# Reshaping a minibinder against a hemerythrin-like protein

The target was a hemerythrin-like metal-binding protein from Trichlorobacter.

Target sequence: MGIYWRKELEIGVIEIDKQHQSLVESFNAFLLACRNGKGSSELLELLKFLDEYALHHFHTEEAIQKAAAYPEYESHRLQHLGFTKKIKDLKEQLTLNEPPQINHLIATNTVLLDWFIKHISGSDSHFGRHLVETCYFADSGSQQSDP

Starting binder sequence: MKRRKKRKLIRFIAIRAAIQANYFFDGRFLIKGRYYGGKKLSDEELREKIREIEERMRRSERRFMKEYERMLRELQ

A model of the two together, with the target as the first chain:
């Protein structure tokens, strides 16, 4: 059920790529905890970490985008806000007197992870190309083979 | 056009500053929570993550200096 990190997801900014990898691992840790029948308290701790780290990651991306004068900054930031709201909603569900069934939590987390992978492959990949073309960065892996 | 090249260099410096601030945040999350990816780390796992962060910092610094020197040559 989980999605593992692949080199093809790298956008060419090492610091961002490591944060993306950490987030994917955090999504999978939540899924594993669900499958292992962990209680609401432990699941909430995992979501609190995921939420805090995602905000840190988005702040890092947005700071770099602003420094680079990235034209799609506002659209990108709105995508981040939408994602953050979804994590917040999931956390609030776990604090209810009648928390959601485990199937719902698994499905919701899976949709969020799928969205995140698509965000990396699309919007973040476009941002990485912008940096290489206009500002600075080499591709991850340290090999500069442009066709 | 020296003005365009100078603008690139200023943006490069600002981008590097944002990246360096990120290393402080990564270390803070590791130390504060003793977690990586939502998982509590043993002492040995923690030491390994610290070494990984330090190695990433060194690689980033070497890449920064290489690109900075290239950009300066383009201004001359």
């Amino acid at each position: 059920m989980g999605i593992y990190w692949r080199k093809e997801l790298e956008i060419g900014v090492i610091e961002i790529d490591k944060q993306h990898q950490s987030l994917v691992e955090s999504f999978n840790a939540f899924l594993l905890a669900c499958r292992n029948g962990k209680g609401s308290s432990e699941l909430l701790e995992l979501l609190k970490f995921l939420d805090e780290y995602a905000l840190h990651h988005f702040h890092t991306e947005e700071a770099i985008q602003k420094a680079a004068a990235y034209p799609e900054y506002e659209s990108h930031r709105l995508q981040h806000l939408g994602f953050t709201k979804k994590i917040k909603d999931l956390k609030e569900q776990l604090t209810l007197n009648e928390p959601p069934q485990i199937n719902h939590l698994i499905a919701t987390n899976t949709v969020l992870l799928d969205w995140f992978i698509k965000h990396i492959s699309g919007s973040d990949s476009h941002f990485g190309r912008h940096l290489v073309e206009t500002c600075y960065f080499a591709d991850s892996g340290s090999q500069q083979s442009d066709p | 056009m020296k003005r365009r090249k100078k603008r690139k260099l200023i943006r490069f410096i600002a981008i590097r500053a944002a990246i360096q601030a990120n290393y402080f945040f990564d270390g803070r999350f590791l130390i504060k929570g003793r977690y990586y990816g939502g998982k509590k780390l043993s002492d040995e796992e923690l030491r390994e993550k610290i070494r990984e962060i330090e190695e990433r910092m060194r690689r980033s610094e070497r890449r920064f200096m290489k690109e900075y020197e290239r950009m300066l040559r383009e201004l001359q």

Nothing here was measured: every structure and every effect on binding is a computed prediction.

## The binder's helices and the target's C-terminal stretch

Judged against the starting design, the G33H/S60Q/R63F mutant's predicted hold on the target was far firmer. On the binder's first helix, G33 had made no lasting contact, whereas histidine reached target F49 and hydrogen-bonded to target E52. On the second helix, Q60 gave up serine's hydrogen bond to target E15, and F63 settled against target F137. The credit could not be divided, and all three changes entered the running best.

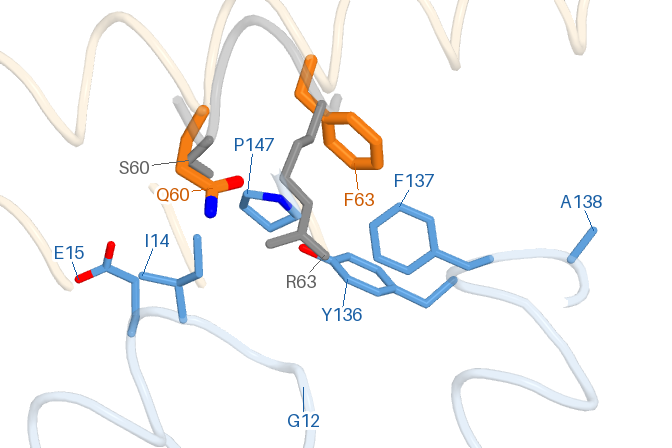
R63F and S60Q near target I14, E15 and F137, with old side chains in gray, new ones in orange and target residues in blue. Only one of the repeated predictions is pictured each time, with dashes for its possible hydrogen bonds; some don't hold up in repeat predictions, and the text doesn't count them.

R11S/K32N/F64Y was expected to weaken the complex. S11 hydrogen-bonded to the backbone of target A67, but N32 lost lysine's faint contact with target E52, binder F29 left target F49, and position 64 stayed off the interface. Removing positive charges near an acidic surface may have hurt. The mutant was dropped.

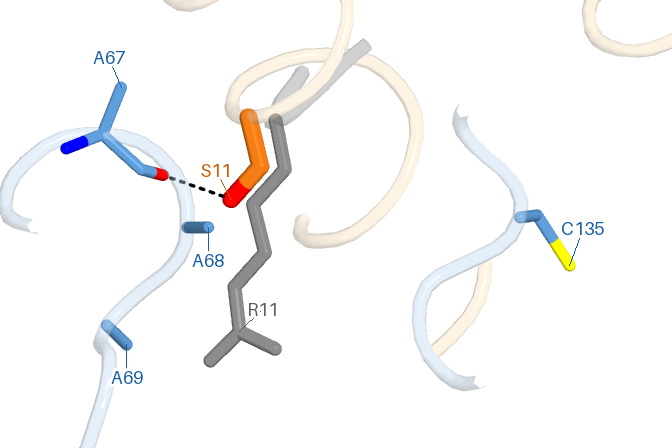
R11S beside target A67, A68, A69 and C135.

With K8R/F25N, the binder was predicted to bind more tightly. K8 had rested on target C135, while arginine hydrogen-bonded to the backbone of target T134, and binder R11 and F12 gained packing. These gains perhaps outweighed the loss of the F25 ring from target H56, which asparagine only grazed. Both changes were kept.

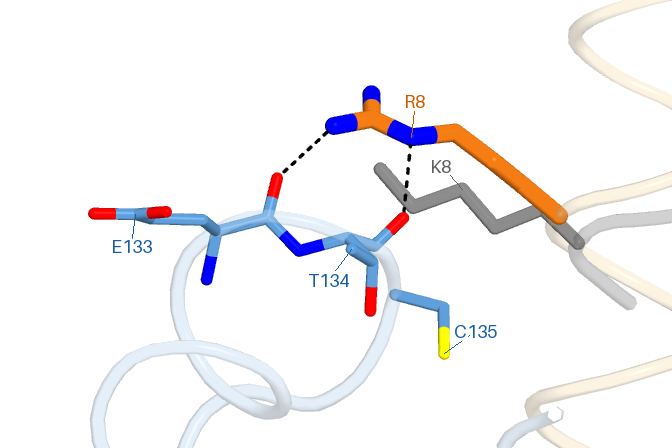
K8R beside target E133, T134 and C135.

## Along the first helix and into the loop

A18L/K32A rendered the modelled binder less sticky and was set aside. L18 met the same target residues as alanine, A63 and I64, but binder A14 and I15 came away from target A67, as though the extra bulk had nudged the helix. A32 also gave up a light touch on target E52.

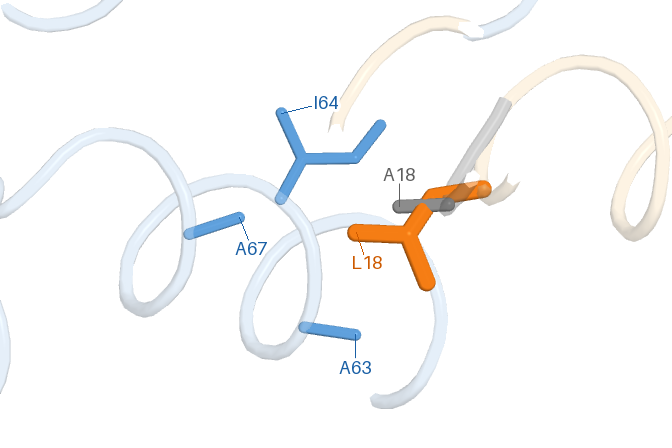
A18L among target A63, I64 and A67.

With H33R/G38L in place, the binder was predicted to fall far short of the running best. H33 had hydrogen-bonded to target E52, and the backbone of loop residue G38 to target S26. The mutant could not be placed reliably, so its contacts are unknown. Arginine may have fitted poorly, or the loop may have needed glycine's flexibility.

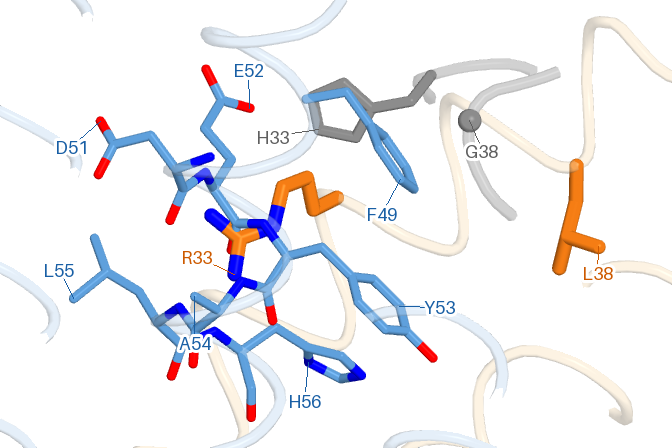
G38L and H33R, laid onto the earlier design's pose, with target F49, E52, Y53 and H56.

R3E/I15V was expected to improve binding, and it became the running best. Position 3 had no steady contact either way. Valine kept isoleucine's contacts with target A67 and A68 and exchanged target Y136 for L131. A compact hydrophobic side chain plausibly suited this patch, though E3 could also have steadied the helix's very basic start.

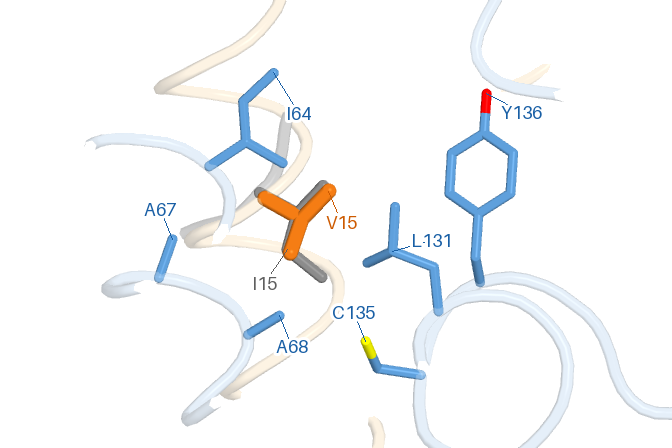
I15V among target A67, A68, L131 and Y136.

Against the running best, the R11M/V15L mutant's computed hold was far looser. L15 lay on target I64 and Y136 instead of valine's patch, and M11 met target A68 where arginine had met C135. Distant binder residues Y36 and R56 lost packing too, suggesting that the whole binder had shifted.

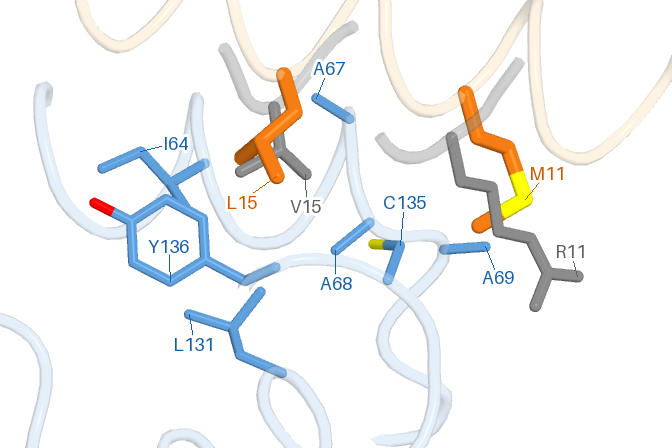
V15L and R11M near target I64, A68, C135 and Y136.

Y23K/G37N was expected to weaken the complex greatly. K23 replaced tyrosine's hydrogen bond to target E15 with a salt bridge. N37 bonded to target E25, but glycine's backbone bond to target S22 vanished, along with binder Y36's packing there. The new polar contacts apparently could not repay a lost ring and a displaced loop.

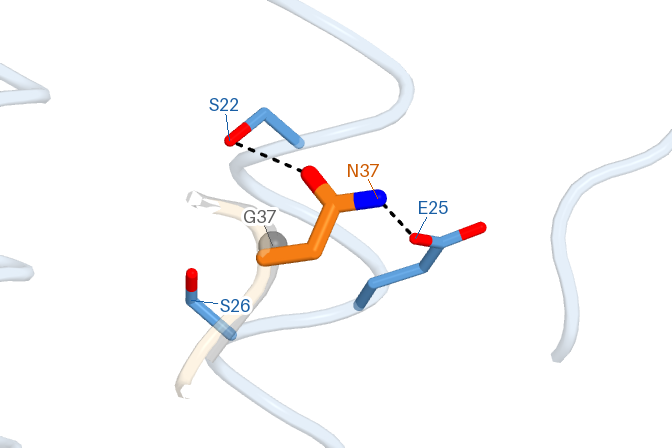
G37N beside target S22, E25 and S26.

## The polar middle of the interface and its flanks

With R8K/Y23A, the modelled binder bound less tightly. K8 only brushed target T134, where arginine had packed, and A23 still touched target E15 but could not make tyrosine's hydrogen bond. Either loss could have mattered, and neither change was kept.

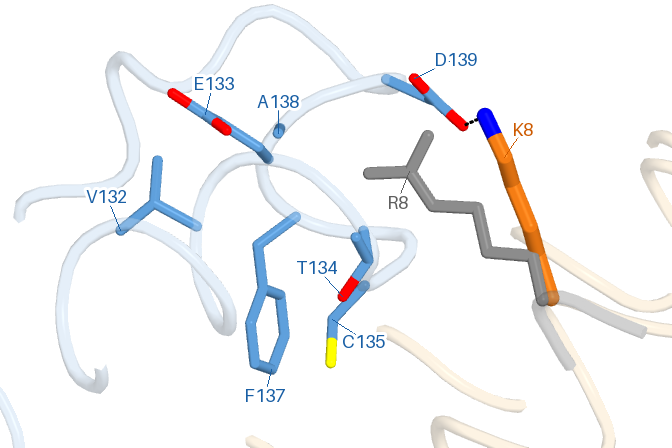
R8K near target E133, T134 and C135.

F12Y/N22D made the binder far less sticky in the prediction. The contacts did not show why: Y12 gained packing against target C135 and Y136, and D22 kept asparagine's hydrogen bonds to target Q19 and T60. One possibility is the cost of burying a negative charge near target E15 and binder D26.

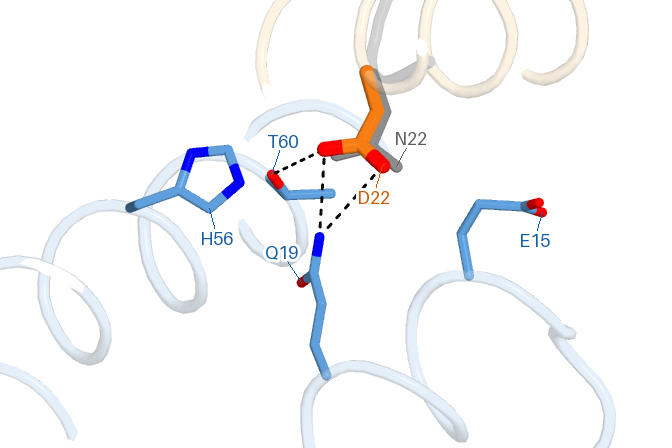
N22D among target E15, Q19, H56 and T60.

With I10E/A14K/Y35R/F63R in place, the binder was predicted to outbind the running best, and all four changes were carried forward. R35 kept tyrosine's contact with target F49 and added a salt bridge to target E45. R63 hydrogen-bonded to target Q143, whereas F63 had by then only skimmed target Y136. K14 lay against target A67 as alanine had, and position 10 stayed clear of the target. The new polar contacts are plausible contributors, though neither was tested alone.

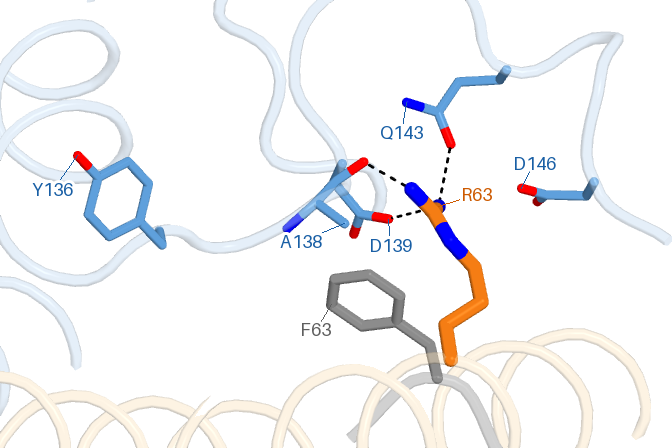
F63R near target Y136, D139, Q143 and D146.

N22A/G27A was expected to leave binding about as it was, so the running best stood. A22 lost the hydrogen bonds to target Q19 and T60, and binder Y23 lost its bond to target E15. Position 27 made no steady contact, while binder I19 and D26 gained packing. Those hydrogen bonds may have been worth little, since polar groups must give up water to form them.

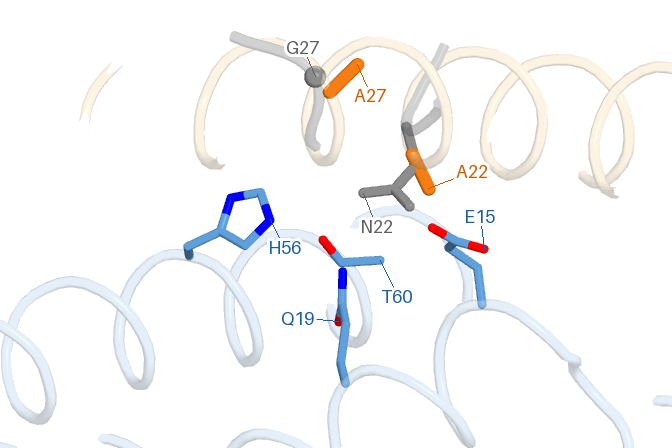
N22A and G27A with target E15, Q19, H56 and T60.

## The loop and the second helix

Compared with the running best, the R35Y/G37R/R56D/K66W mutant's predicted hold was looser. Y35 traded the salt bridge to target E45 for a hydrogen bond, and D56 bridged to target K18 where arginine had bridged to E15. R37 paired with target E25 and still bonded to S22, while W66 reached target Q144. So much new contact made the result hard to explain, though losing a loop glycine was again a suspect.

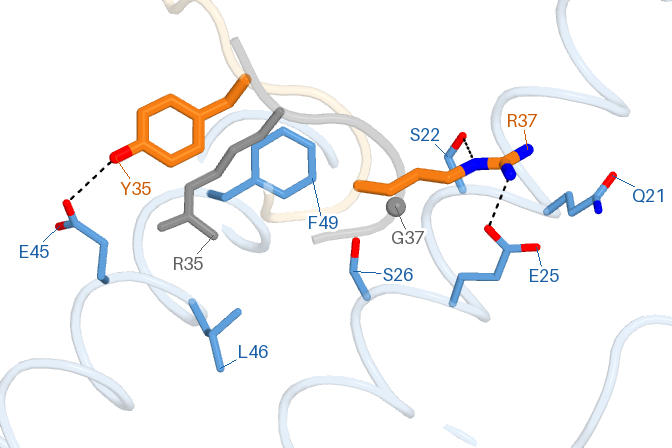
G37R and R35Y near target S22, E25, E45 and F49.

D26H/Y36Q/K40H was expected to weaken the complex. H26 removed a negative charge near target E15, but also aspartate's hydrogen bonds to target Q19 and H56. Q36 scarcely reached target S22, where tyrosine had rested, and binder G37 lost its backbone bond there. H40 gave up a faint contact with target E45. Either the helix or the loop could have been responsible.

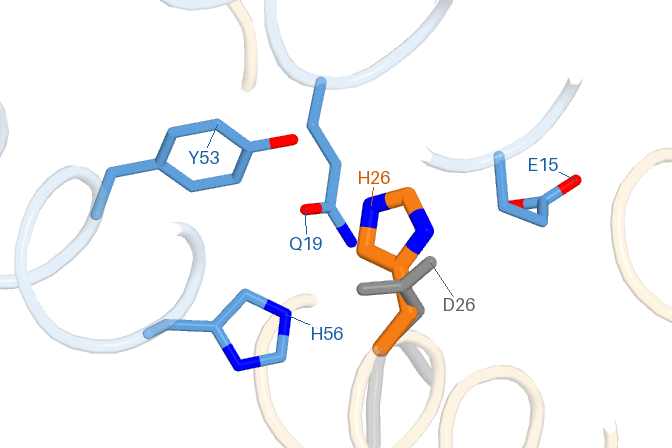
D26H among target E15, Q19, Y53 and H56.

With K5L/K49E/R63F, the binder was computed to bind less tightly. Positions 5 and 49 had no steady contacts, while F63 exchanged the hydrogen bond to target Q143 for packing against F137. Arginine therefore seemed the better fit near the target's acidic tail, hinting that the first mutant's gain had come from its other changes.

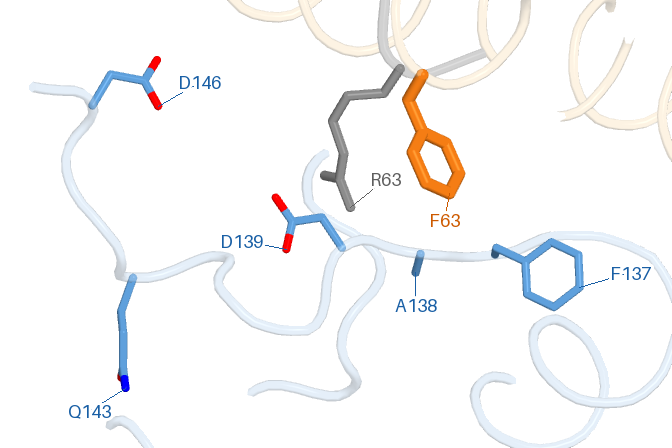
R63F near target F137, D139, Q143 and D146.

## Around target F49 and back along the first helix

N25H/R35M left the modelled binder about as sticky as before and was not adopted. H25, like asparagine, only grazed target H56. M35 stayed on target F49 without arginine's salt bridge to target E45, but binder K40 took over that pairing, which may have covered the loss.

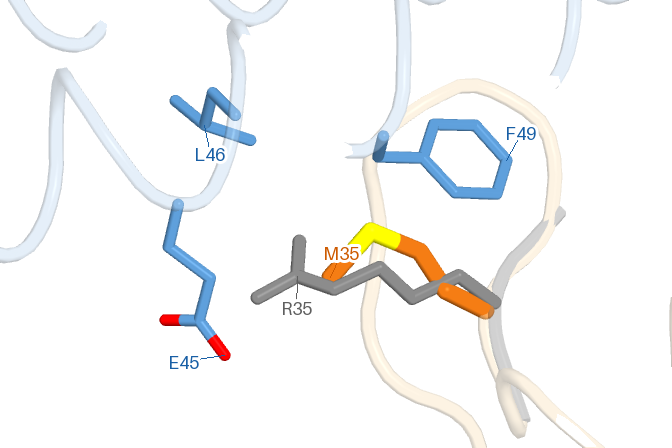
R35M beside target E45, L46 and F49.

With K14V/Y23H/R35V/R62Y in place, the binder was predicted to trail the running best by a wide margin. V14 and H23 preserved the contacts with target A67 and E15, and Y62 lost only a light touch on target P147. V35 still met target F49 and binder K40 again took over the salt bridge, but binder F29 and H33 both left F49. Disruption of that aromatic cluster may have been the main cost.

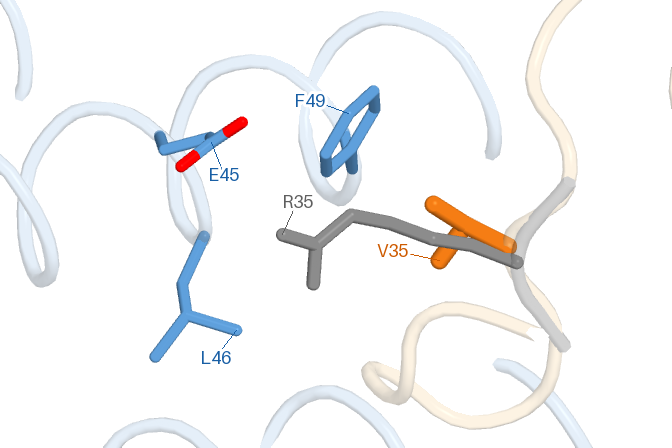
R35V beside target E45, L46 and F49.

V15T/F29N was expected to weaken binding severely, and no trustworthy arrangement of the complex emerged. V15 had nestled against target A67, A68 and L131, and F29 had spanned target F49, E52, Y53 and H56. Making both polar probably removed hydrophobic anchoring, though their shares could not be separated.

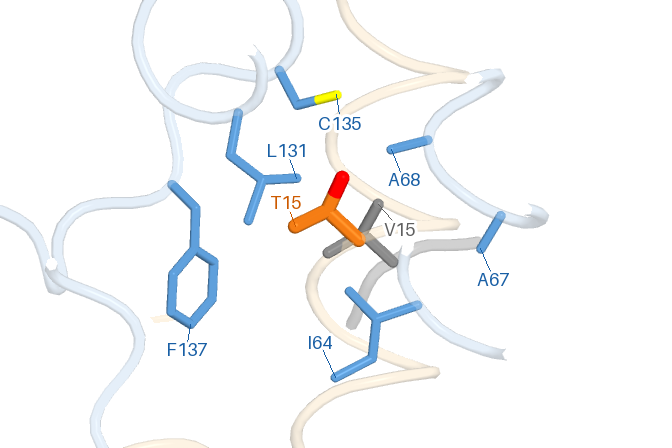
V15T, laid onto the earlier design's pose, near target A67, A68 and L131.

Judged against the running best, the I13L/D26S/R35Y/Y36V mutant's computed hold was looser. Position 13 stayed off the interface, and S26 bonded to target E15 instead of Q19 and H56. Y35 lost the salt bridge and most of its contact with target F49, while V36 and binder G37 both left target S22. A loosened loop could account for the decline.

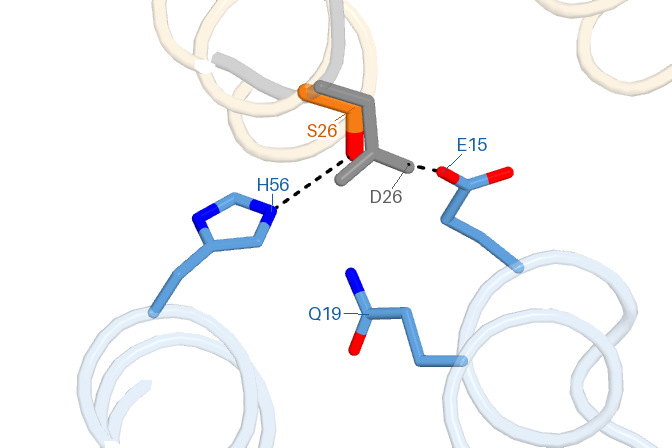
D26S among target E15, Q19 and H56.

## What this target wants from a binder

The best design overall was the I10E/A14K/Y35R/F63R mutant, predicted to bind far better than the start. With position 63 back at arginine, its net changes were R3E/K8R/I10E/A14K/I15V/F25N/G33H/Y35R/S60Q.

Final binder sequence: MKERKKRRLERFIKVRAAIQANYFNDGRFLIKHRRYGGKKLSDEELREKIREIEERMRRQERRFMKEYERMLRELQ

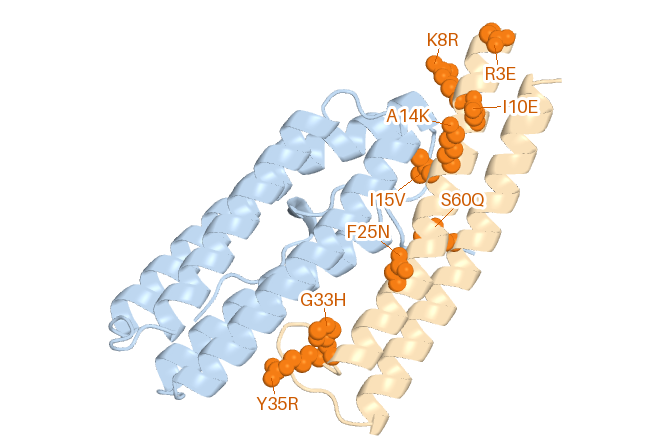
The final complex, with the target in pale blue, the binder in pale orange and side chains that differ from the start as orange spheres.

Because changes always came in groups, preferences at single positions are inferences. The predictions favored a first helix anchored on two patches: a compact hydrophobic residue, valine, at binder position 15 against target A67, A68 and L131, and the rings of binder F29 and H33 around target F49 and E52. Between them, they favored a small alanine at binder position 18, a neutral residue at 22, tyrosine at 23 facing target E15, and aspartate at 26 bonding to target Q19 and H56.

In the binder's loop, they favored a long, flexible arginine or methionine at 35 over target F49, with a positive charge within reach of target E45, and Y36, G37 and G38 lying along target S22 and S26. Arginine seemed to suit binder positions 8 and 63, beside the target's C-terminal stretch.

The predictions argued against extra bulk at binder positions 15 and 18, polar replacements at 15 and 29, a negative charge at 22, and replacing the loop glycines. Added salt bridges did not rescue mutants that disturbed these features.